The target is a DUF5655 domain-containing protein from Romboutsia.

Target sequence: MDSTAIYLKSKLNLNNFTLVKTTSNKFVAFKCLYKYTKCIYINIFDDYIEIKIDKVFDNKYFFNGIERLLISKKFFDNIDDSINYIQKNLAV

Starting minibinder sequence: VEVQLDDNTKLVVFREGDLVFFRFLDKNGKVISQLVLPESEIEKGNTVEVEKPGKSYEVPIPKVDQ

Computed backbone of the complex, before any changes:
């Protein structure tokens, strides 16, 4: 198991959102809000961490339609900075 | 695939087209949250981990022909 992924998982406060580990180096953190789900895609690479945030609309009005709106994409070379960013964006 | 996460939450995982749905249900069967991912975001190993405080749940992902 990747030591960076273990550290990141251990530092995130999971009481207010759900975390899913999808691969050895990828997580998705999400929180269901009234009109949309806020999703944070956490991609861990050797030299940096990529964080993408989007809004995913549960769109019962469109067949085959999951609408996603990319809000931000950031790269971090410090894992603690990435953790703070994730926590800040899921605090709401 | 259905996984009981705790007394109050059950997770149902299924595929629809190229998408994998993670549907979280309360004890009454009401959907309380849902995550939808394209299958390309999931490792081909067929298992993901859902993380809760103090415990991880390994959840098998249904294969395409299942």
């Amino acid at each position: 198991m990747d030591s960076t992924a273990i550290y990141l998982k251990s530092k995130l406060n999971l009481n207010n959102f759900t975390l899913v580990k999808t691969t050895s180096n990828k997580f998705v953190a999400f929180k269901c809000l009234y009109k949309y789900t806020k999703c944070i895609y956490i991609n861990i690479f050797d030299d940096y961490i990529e964080i993408k945030i989007d809004k995913v609309f549960d769109n019962k009005y469109f067949f085959n339609g999951i609408e996603r709106l990319l809000i931000s994409k950031k790269f971090f070379d410090n894992i603690d900075d990435s953790i703070n960013y994730i926590q800040k964006n899921l605090a709401v | 695939v259905e996984v009981q996460l705790d007394d109050n939450t059950k997770l149902v995982v299924f595929r629809e087209g190229d998408l994998v749905f993670f549907r979280f249900l309360d004890k009454n069967g009401k959907v309380i949250s849902q995550l939808v991912l394209p299958e390309s975001e999931i490792e081909k190993g067929n298992t993901v981990e859902v993380e809760k405080p103090g415990k991880s749940y390994e959840v098998p992902i249904p294969k395409v022909d299942q």

Nothing here was measured; every structure and outcome is a computed prediction.

The first variant carried K52L, in the binder's fifth strand, where Lys52 had only grazed the target's Leu14 and Thr18. This form was predicted to grip the target about as tightly as the starting design, which remained the template, the best design so far. Leucine grazed the same two residues, so the more hydrophobic side chain apparently found nothing to bury itself against.

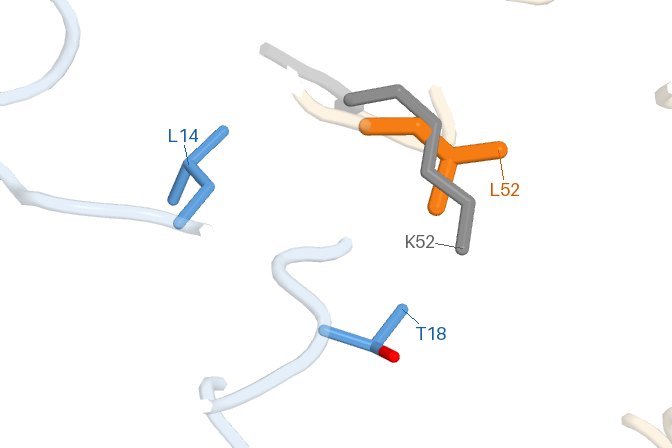
K52L beside target Leu14 and Thr18, with the old side chain gray, the new one orange and the target's residues blue. Throughout, dashed lines are the polar contacts of just the one model drawn; the discussion ignores those that don't recur across predictions.

P53A replaced a loop proline that had rested on the target's Leu14. Binding was expected to be stronger than the template's, and the substitution was carried forward. Alanine made no lasting contact, but binder Glu51 now lay against target Leu14, and binder Phe22 and Val50 against target Val20, while a few other contacts lapsed. Removing the rigid proline may have let the adjoining strand settle better.

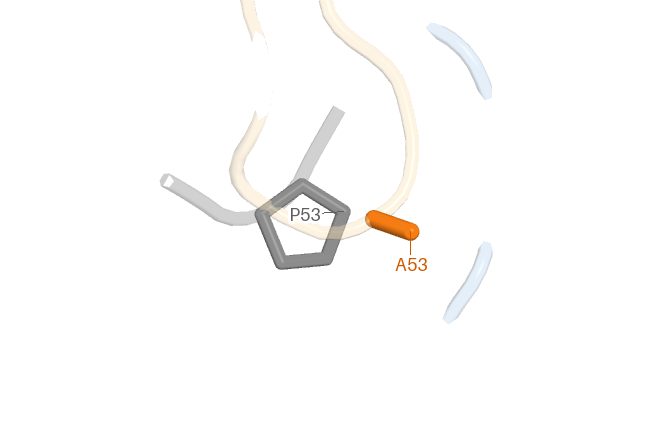
P53A, with the old binder laid onto the new pose and no target residue near enough to draw.

Next came E43N, V48E, E49V and E51W. Binder Glu43 had contacted target Thr22 through Ser24, and binder Val48 had brushed target Val20 and Lys21. The binder's Glu49 and Glu51 had paired backbones with target Lys21 and Leu19, both also forming salt bridges to target Lys9. As modeled, the set impaired binding. Asn43 kept its backbone pairing, but the fifth strand slipped by one residue, handing the Lys21 and Leu19 pairings to binder positions 48 and 50. That shift in register may have been the cost.

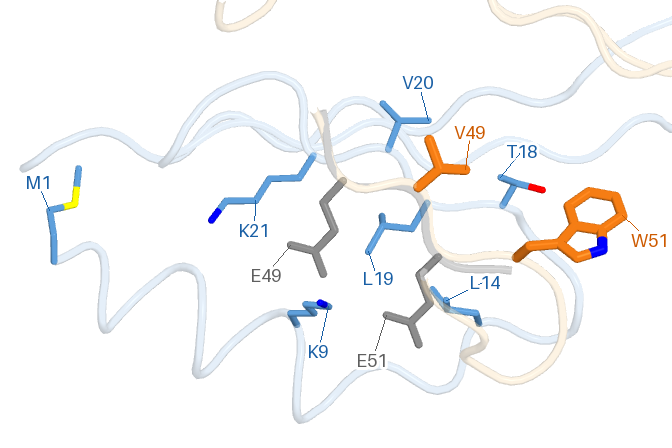
E49V and E51W among target Lys9, Leu14 and Thr18 through Lys21.

E43Q and V50P altered the glutamate beside target Thr22 through Ser24 and a valine lying on target Val20. The pair severely compromised predicted affinity, and the binder could not be placed reliably. Proline lacks a backbone NH and fits strands poorly, making V50P the likelier cause, though it was not tried alone.

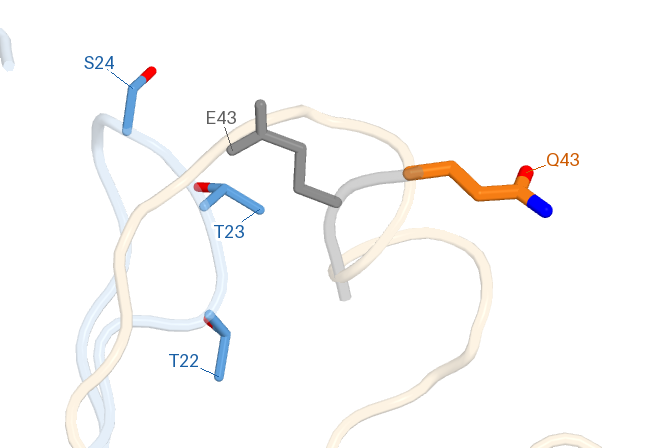
E43Q near target Thr22, Thr23 and Ser24, with the variant laid onto the earlier design's pose.

S33D and K52R changed a fourth-strand serine that had touched target Cys32 and the lysine that skimmed target Asn16 and Thr18. This form was predicted to grip far more tightly and became the template. Asp33 hydrogen-bonded to the backbone of target Cys32, while Arg52 lay against target Thr18 and hydrogen-bonded to it. Polar anchors on separate strands plausibly steadied the interface, but their contributions could not be separated.

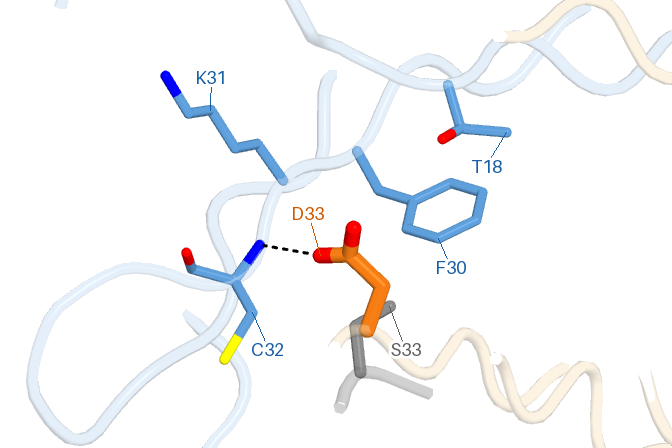
S33D with target Thr18, Phe30, Lys31 and Cys32.

V48W replaced a fifth-strand valine seated on target Val20. Expected binding was far weaker than the template's. Tryptophan made only glancing contact with target Val20, Lys21 and Thr22. The site seemed to suit a compact, strand-favoring side chain and to offer no pocket for a large ring.

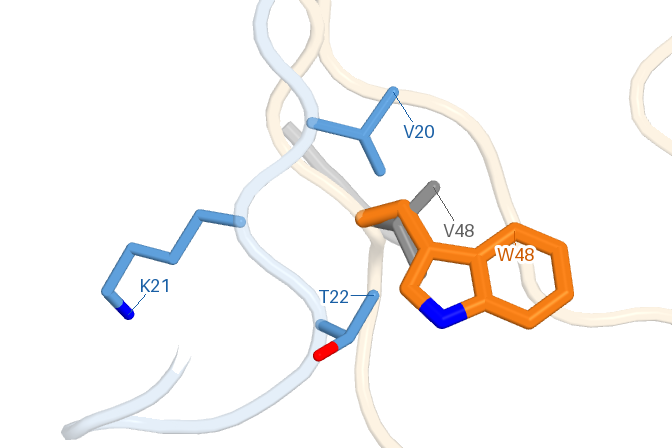
V48W beside target Val20, Lys21 and Thr22.

Another variant combined I32W, Q34Y, V50Y and R52I. Binder Ile32 had brushed target Cys32, and Gln34 the target's Phe30 and Thr37; binder Val50 and Arg52 had engaged target Val20 and Thr18, respectively. In the model, the set greatly impaired binding. No dependable pose emerged, so crowding by three aromatic side chains and loss of the arginine's hydrogen bond were only possible explanations.

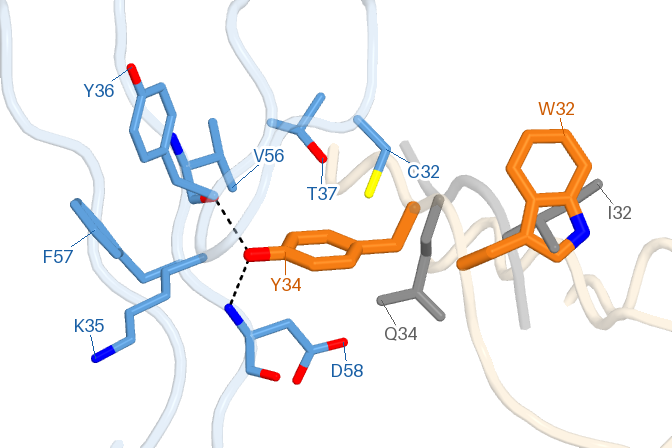
Q34Y and I32W near target Cys32, Thr37, Val56 and Asp58.

E41D came with E51I. The binder's loop residue Glu41 had lightly touched target Thr22, Thr23 and Lys26, while its Glu51 had bridged to target Lys9, touched Leu14 and paired with Leu19. The substitutions left predicted affinity about level and were not adopted. Asp41 made a backbone hydrogen bond to target Thr22. Ile51 kept the pairing and nestled against target Lys9, Leu14 and Leu19, while binder Glu49 took over the salt bridge, which probably made the charge at position 51 dispensable.

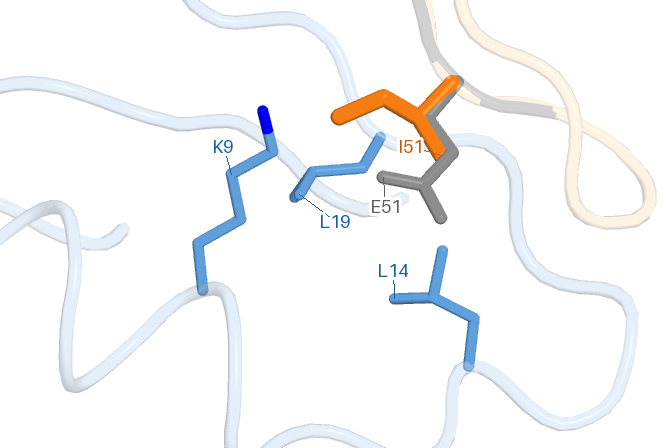
E51I with target Lys9, Leu14 and Leu19.

R23L, V31I, L37T and I42T followed. Binder Arg23 and Val31 had lacked stable contacts, Leu37 had covered target Val28, and Ile42 had grazed target Thr22. This form was predicted to hold the target far less tightly. Leu23 and Ile31 stayed unengaged and Thr42 met target Thr22, but Thr37 left target Val28, and binder Leu35 left target Val20. Thinner hydrophobic cover of the target's sheet was a plausible cause.

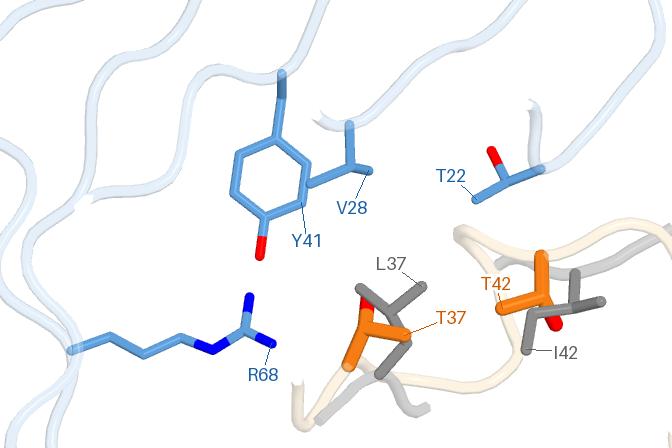
L37T and I42T with target Thr22, Val28, Tyr41 and Arg68.

Q34K changed the fourth-strand glutamine that had skimmed target Phe30 and Thr37. Binding was expected to be on par with the template's, and the template stood. Lys34 lay against target Cys32 and Asp58 and formed hydrogen bonds with target Thr37 and the Asp58 backbone. Losses elsewhere may have offset these gains, since binder Phe24 left target Thr18 and binder Leu35 left target Val20.

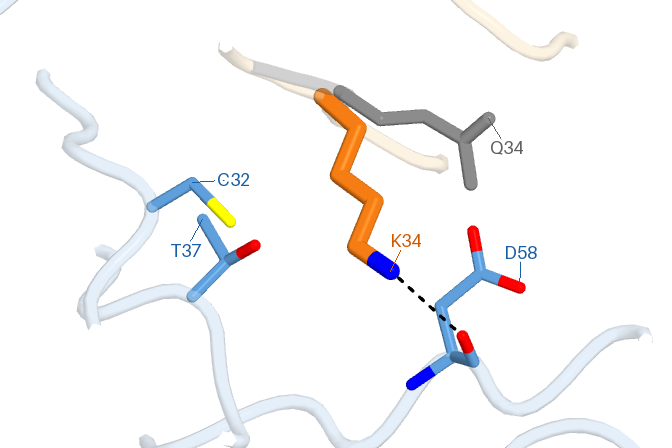
Q34K with target Cys32, Thr37 and Asp58.

R23E and L35Y replaced an unengaged third-strand arginine and a fourth-strand leucine spanning target Val20, Val28 and Phe30. Modeled together, they sharply impaired binding. Tyr35 kept the latter two partners but exchanged Val20 for target Cys39, and binder Leu37 lost target Val28. Glu23 found no steady partner. The ring may have disturbed the packing, or the new negative charge may have been unwelcome near target Asp58.

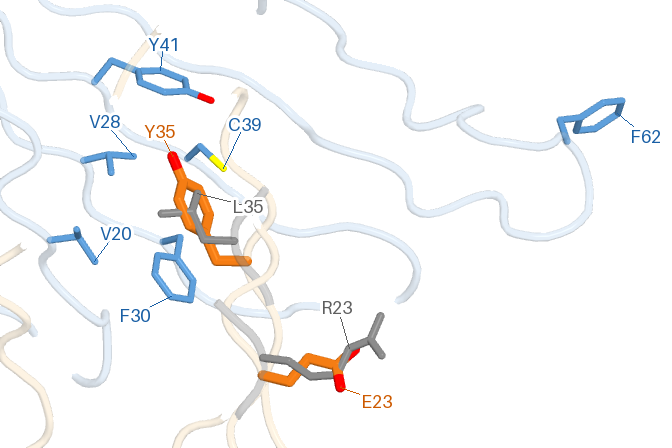
L35Y and R23E with target Val20, Val28, Phe30, Cys39, Tyr41 and Phe62.

F22W, R23V, I42A and E43F were made together. Binder Phe22 and Ile42 had brushed target Val20 and Thr22, respectively, Arg23 had been free, and Glu43 had held target Thr22 through Ser24. The set heavily compromised computed affinity. Trp22 reached target Val20 and Val23 reached target Phe62, but Ala42 remained marginal and Phe43 had no stable contact. Added hydrophobic contact was evidently not enough, and no single substitution could be blamed.

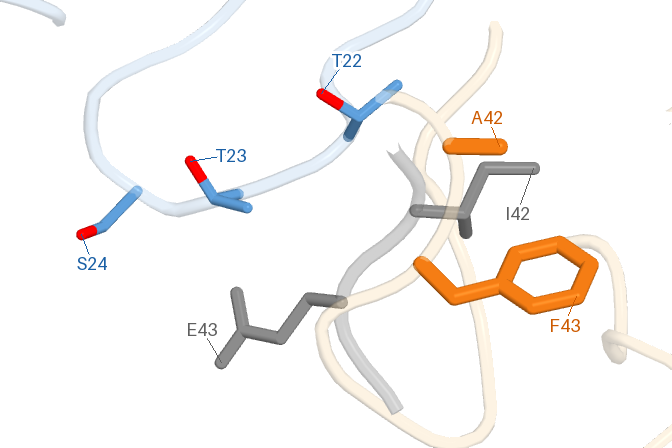
E43F and I42A near target Thr22, Thr23 and Ser24.

E43P alone replaced that loop glutamate, which had paired backbones with target Thr22, touched Thr23 and hydrogen-bonded to the Ser24 backbone. The proline form was predicted to grip about as tightly, leaving the template unchanged. Pro43 simply rested on target Thr22. Either the lost hydrogen bonds were worth little or a stiffer loop compensated for them.

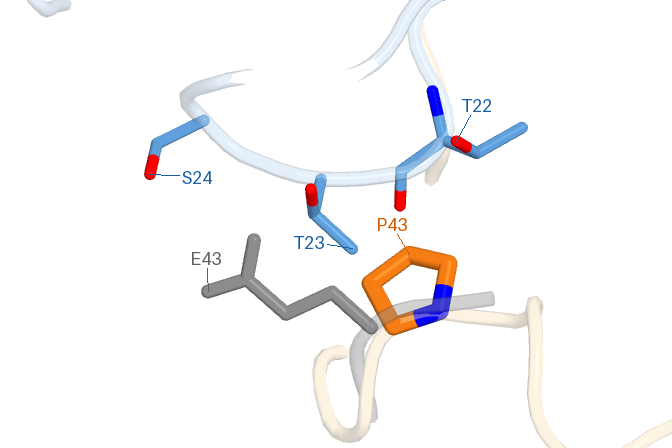
E43P beside target Thr22, Thr23 and Ser24.

Q34K, E43P, E51I and D65N were then combined. Binder Gln34 had skimmed target Phe30 and Thr37, Glu43 had held target Thr22 through Ser24, and Glu51 had engaged target Lys9, Leu14 and Leu19; the binder's Asp65 had no steady partner. Expected binding was stronger, and this variant became the template. Lys34 engaged target Cys32, Thr37 and Asp58, Pro43 met target Thr22, Ile51 lay on target Lys9 and Leu19, and Asn65 stayed free. Binder Glu16 and Glu49 gained salt bridges to target Lys60 and Lys9. The first three substitutions had each appeared in a neutral variant, so small benefits may have added up, though a role for D65N could not be excluded.

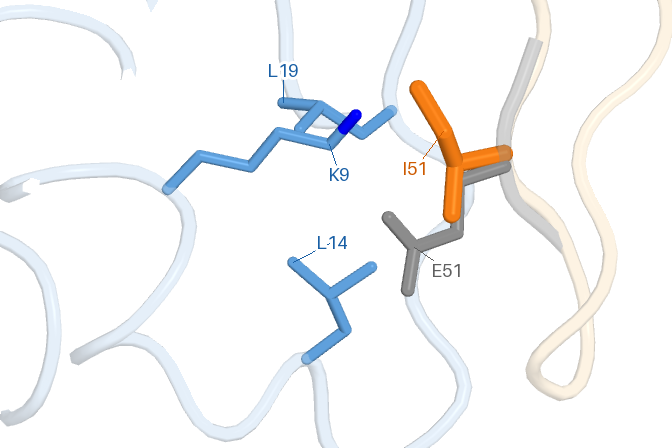
E51I among target Lys9, Leu14 and Leu19.

The next variant carried E16Q, R23I, F24Y and I51M. Binder Glu16 and Arg23 had formed salt bridges with target Lys60 and Asp58, Phe24 had rested on target Phe30, and Ile51 on target Lys9 and Leu19. The modeled set greatly impaired binding. Tyr24 and Met51 preserved their predecessors' contacts, whereas Gln16 only grazed target Phe63 and Ile23 moved onto target Phe62. Losing both salt bridges was a likely contributor, although binder Phe21 and Lys34 also shed contacts.

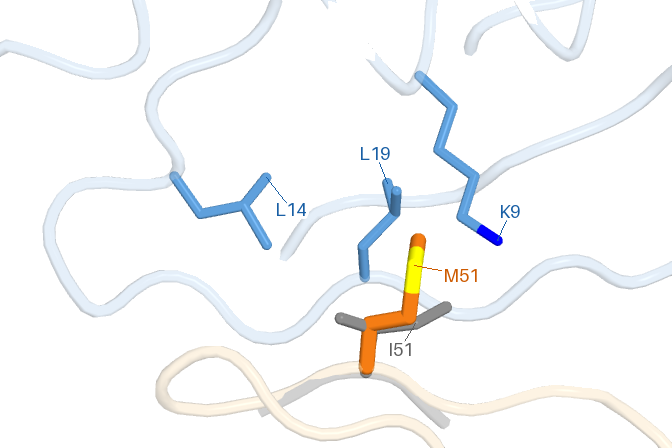
I51M with target Lys9, Leu14 and Leu19.

K34Y replaced the lysine that had touched target Cys32 and hydrogen-bonded with target Thr37 and Asp58. The substitution compromised predicted affinity. Tyrosine lay against all three residues but made neither hydrogen bond, suggesting that a flexible, positive side chain suited this spot beside an aspartate better than a ring did.

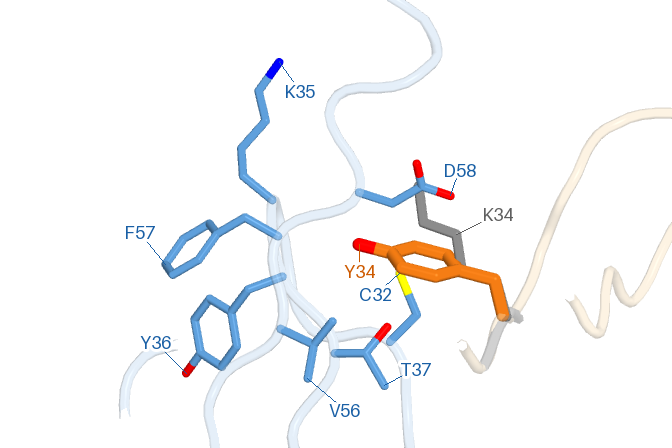
K34Y near target Cys32, Thr37, Val56 and Asp58.

V36I enlarged a fourth-strand valine in loose contact with target Val56, Asp58, Ile66 and Arg68. This form was predicted to grip about as tightly and was not kept. Ile36 settled on target Ile66 and made a backbone hydrogen bond to target Arg68. Meanwhile binder Lys34 traded its hydrogen bonds for a salt bridge to target Asp58, so gains and losses may have canceled.

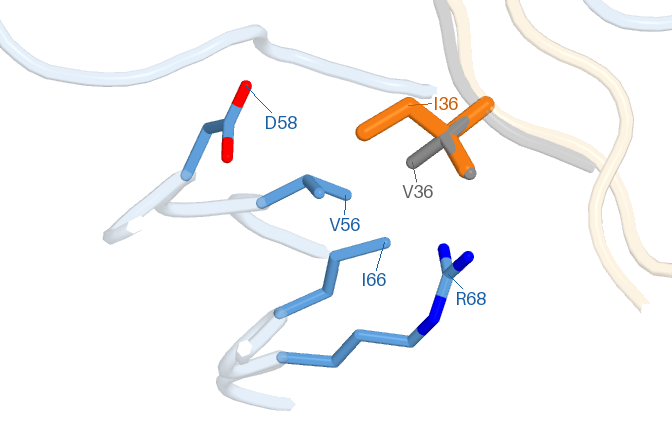
V36I with target Val56, Asp58, Ile66 and Arg68.

F21Y, P43E, I51E and R52K came together. Binder Phe21 had lain on target Lys60 and Ile66, Pro43 on target Thr22, Ile51 on target Lys9 and Leu19, and Arg52 on target Thr18. Binding was expected to be weaker than the template's. Both glutamates recovered their earlier contacts and Lys52 kept the arginine's, but Tyr21 only brushed target Asp58 and Ile66. Looser packing there, or the reversal of two adopted substitutions, could have explained the decline.

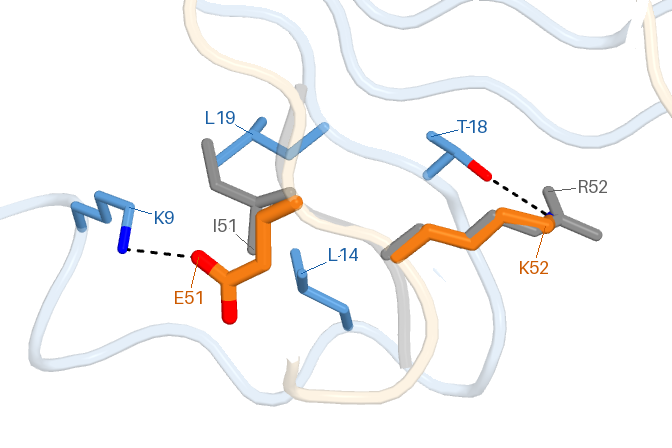
I51E and R52K with target Lys9, Leu14, Thr18 and Leu19.

The best design overall carried S33D, Q34K, E43P, E51I, K52R, P53A and D65N. It was predicted to bind far better than the starting design, with a confidently modeled interface.

Final sequence: VEVQLDDNTKLVVFREGDLVFFRFLDKNGKVIDKLVLPESEIPKGNTVEVIRAGKSYEVPIPKVNQ

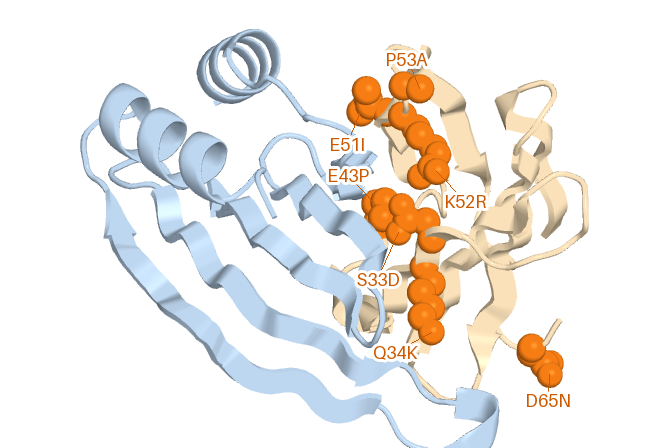
The whole final complex, with the target pale blue, the binder pale orange and side chains that differ from the start as orange spheres.

The predictions favored a binder whose fifth strand paired with target Lys21 and Leu19 through the backbones of positions 49 and 51. Along that strand they favored a compact valine at 48 against target Val20, glutamate at 49 for target Lys9, and a long hydrogen-bond donor at 52 for target Thr18, followed by alanine rather than proline at 53. Binder position 51 accepted glutamate or isoleucine, and 43 glutamate or proline, with the latter of each in the best combination.

Elsewhere, the favored binder kept hydrophobic Phe24 and Leu35 on target Phe30, and Phe21 on target Lys60 and Ile66. Polar contacts surrounded this packing: aspartate at 33 for the backbone of target Cys32, lysine at 34 and arginine at 23 for target Asp58, and glutamate at 16 for target Lys60. The clearest things to avoid were tryptophan at 48 and tyrosine at 34, each of which weakened predicted binding alone. With less certainty, because these changes came in groups, the predictions also disfavored proline within the pairing strand, a shift in its register, tyrosine at 35, threonine at 37 and removal of the charges at 16 and 23.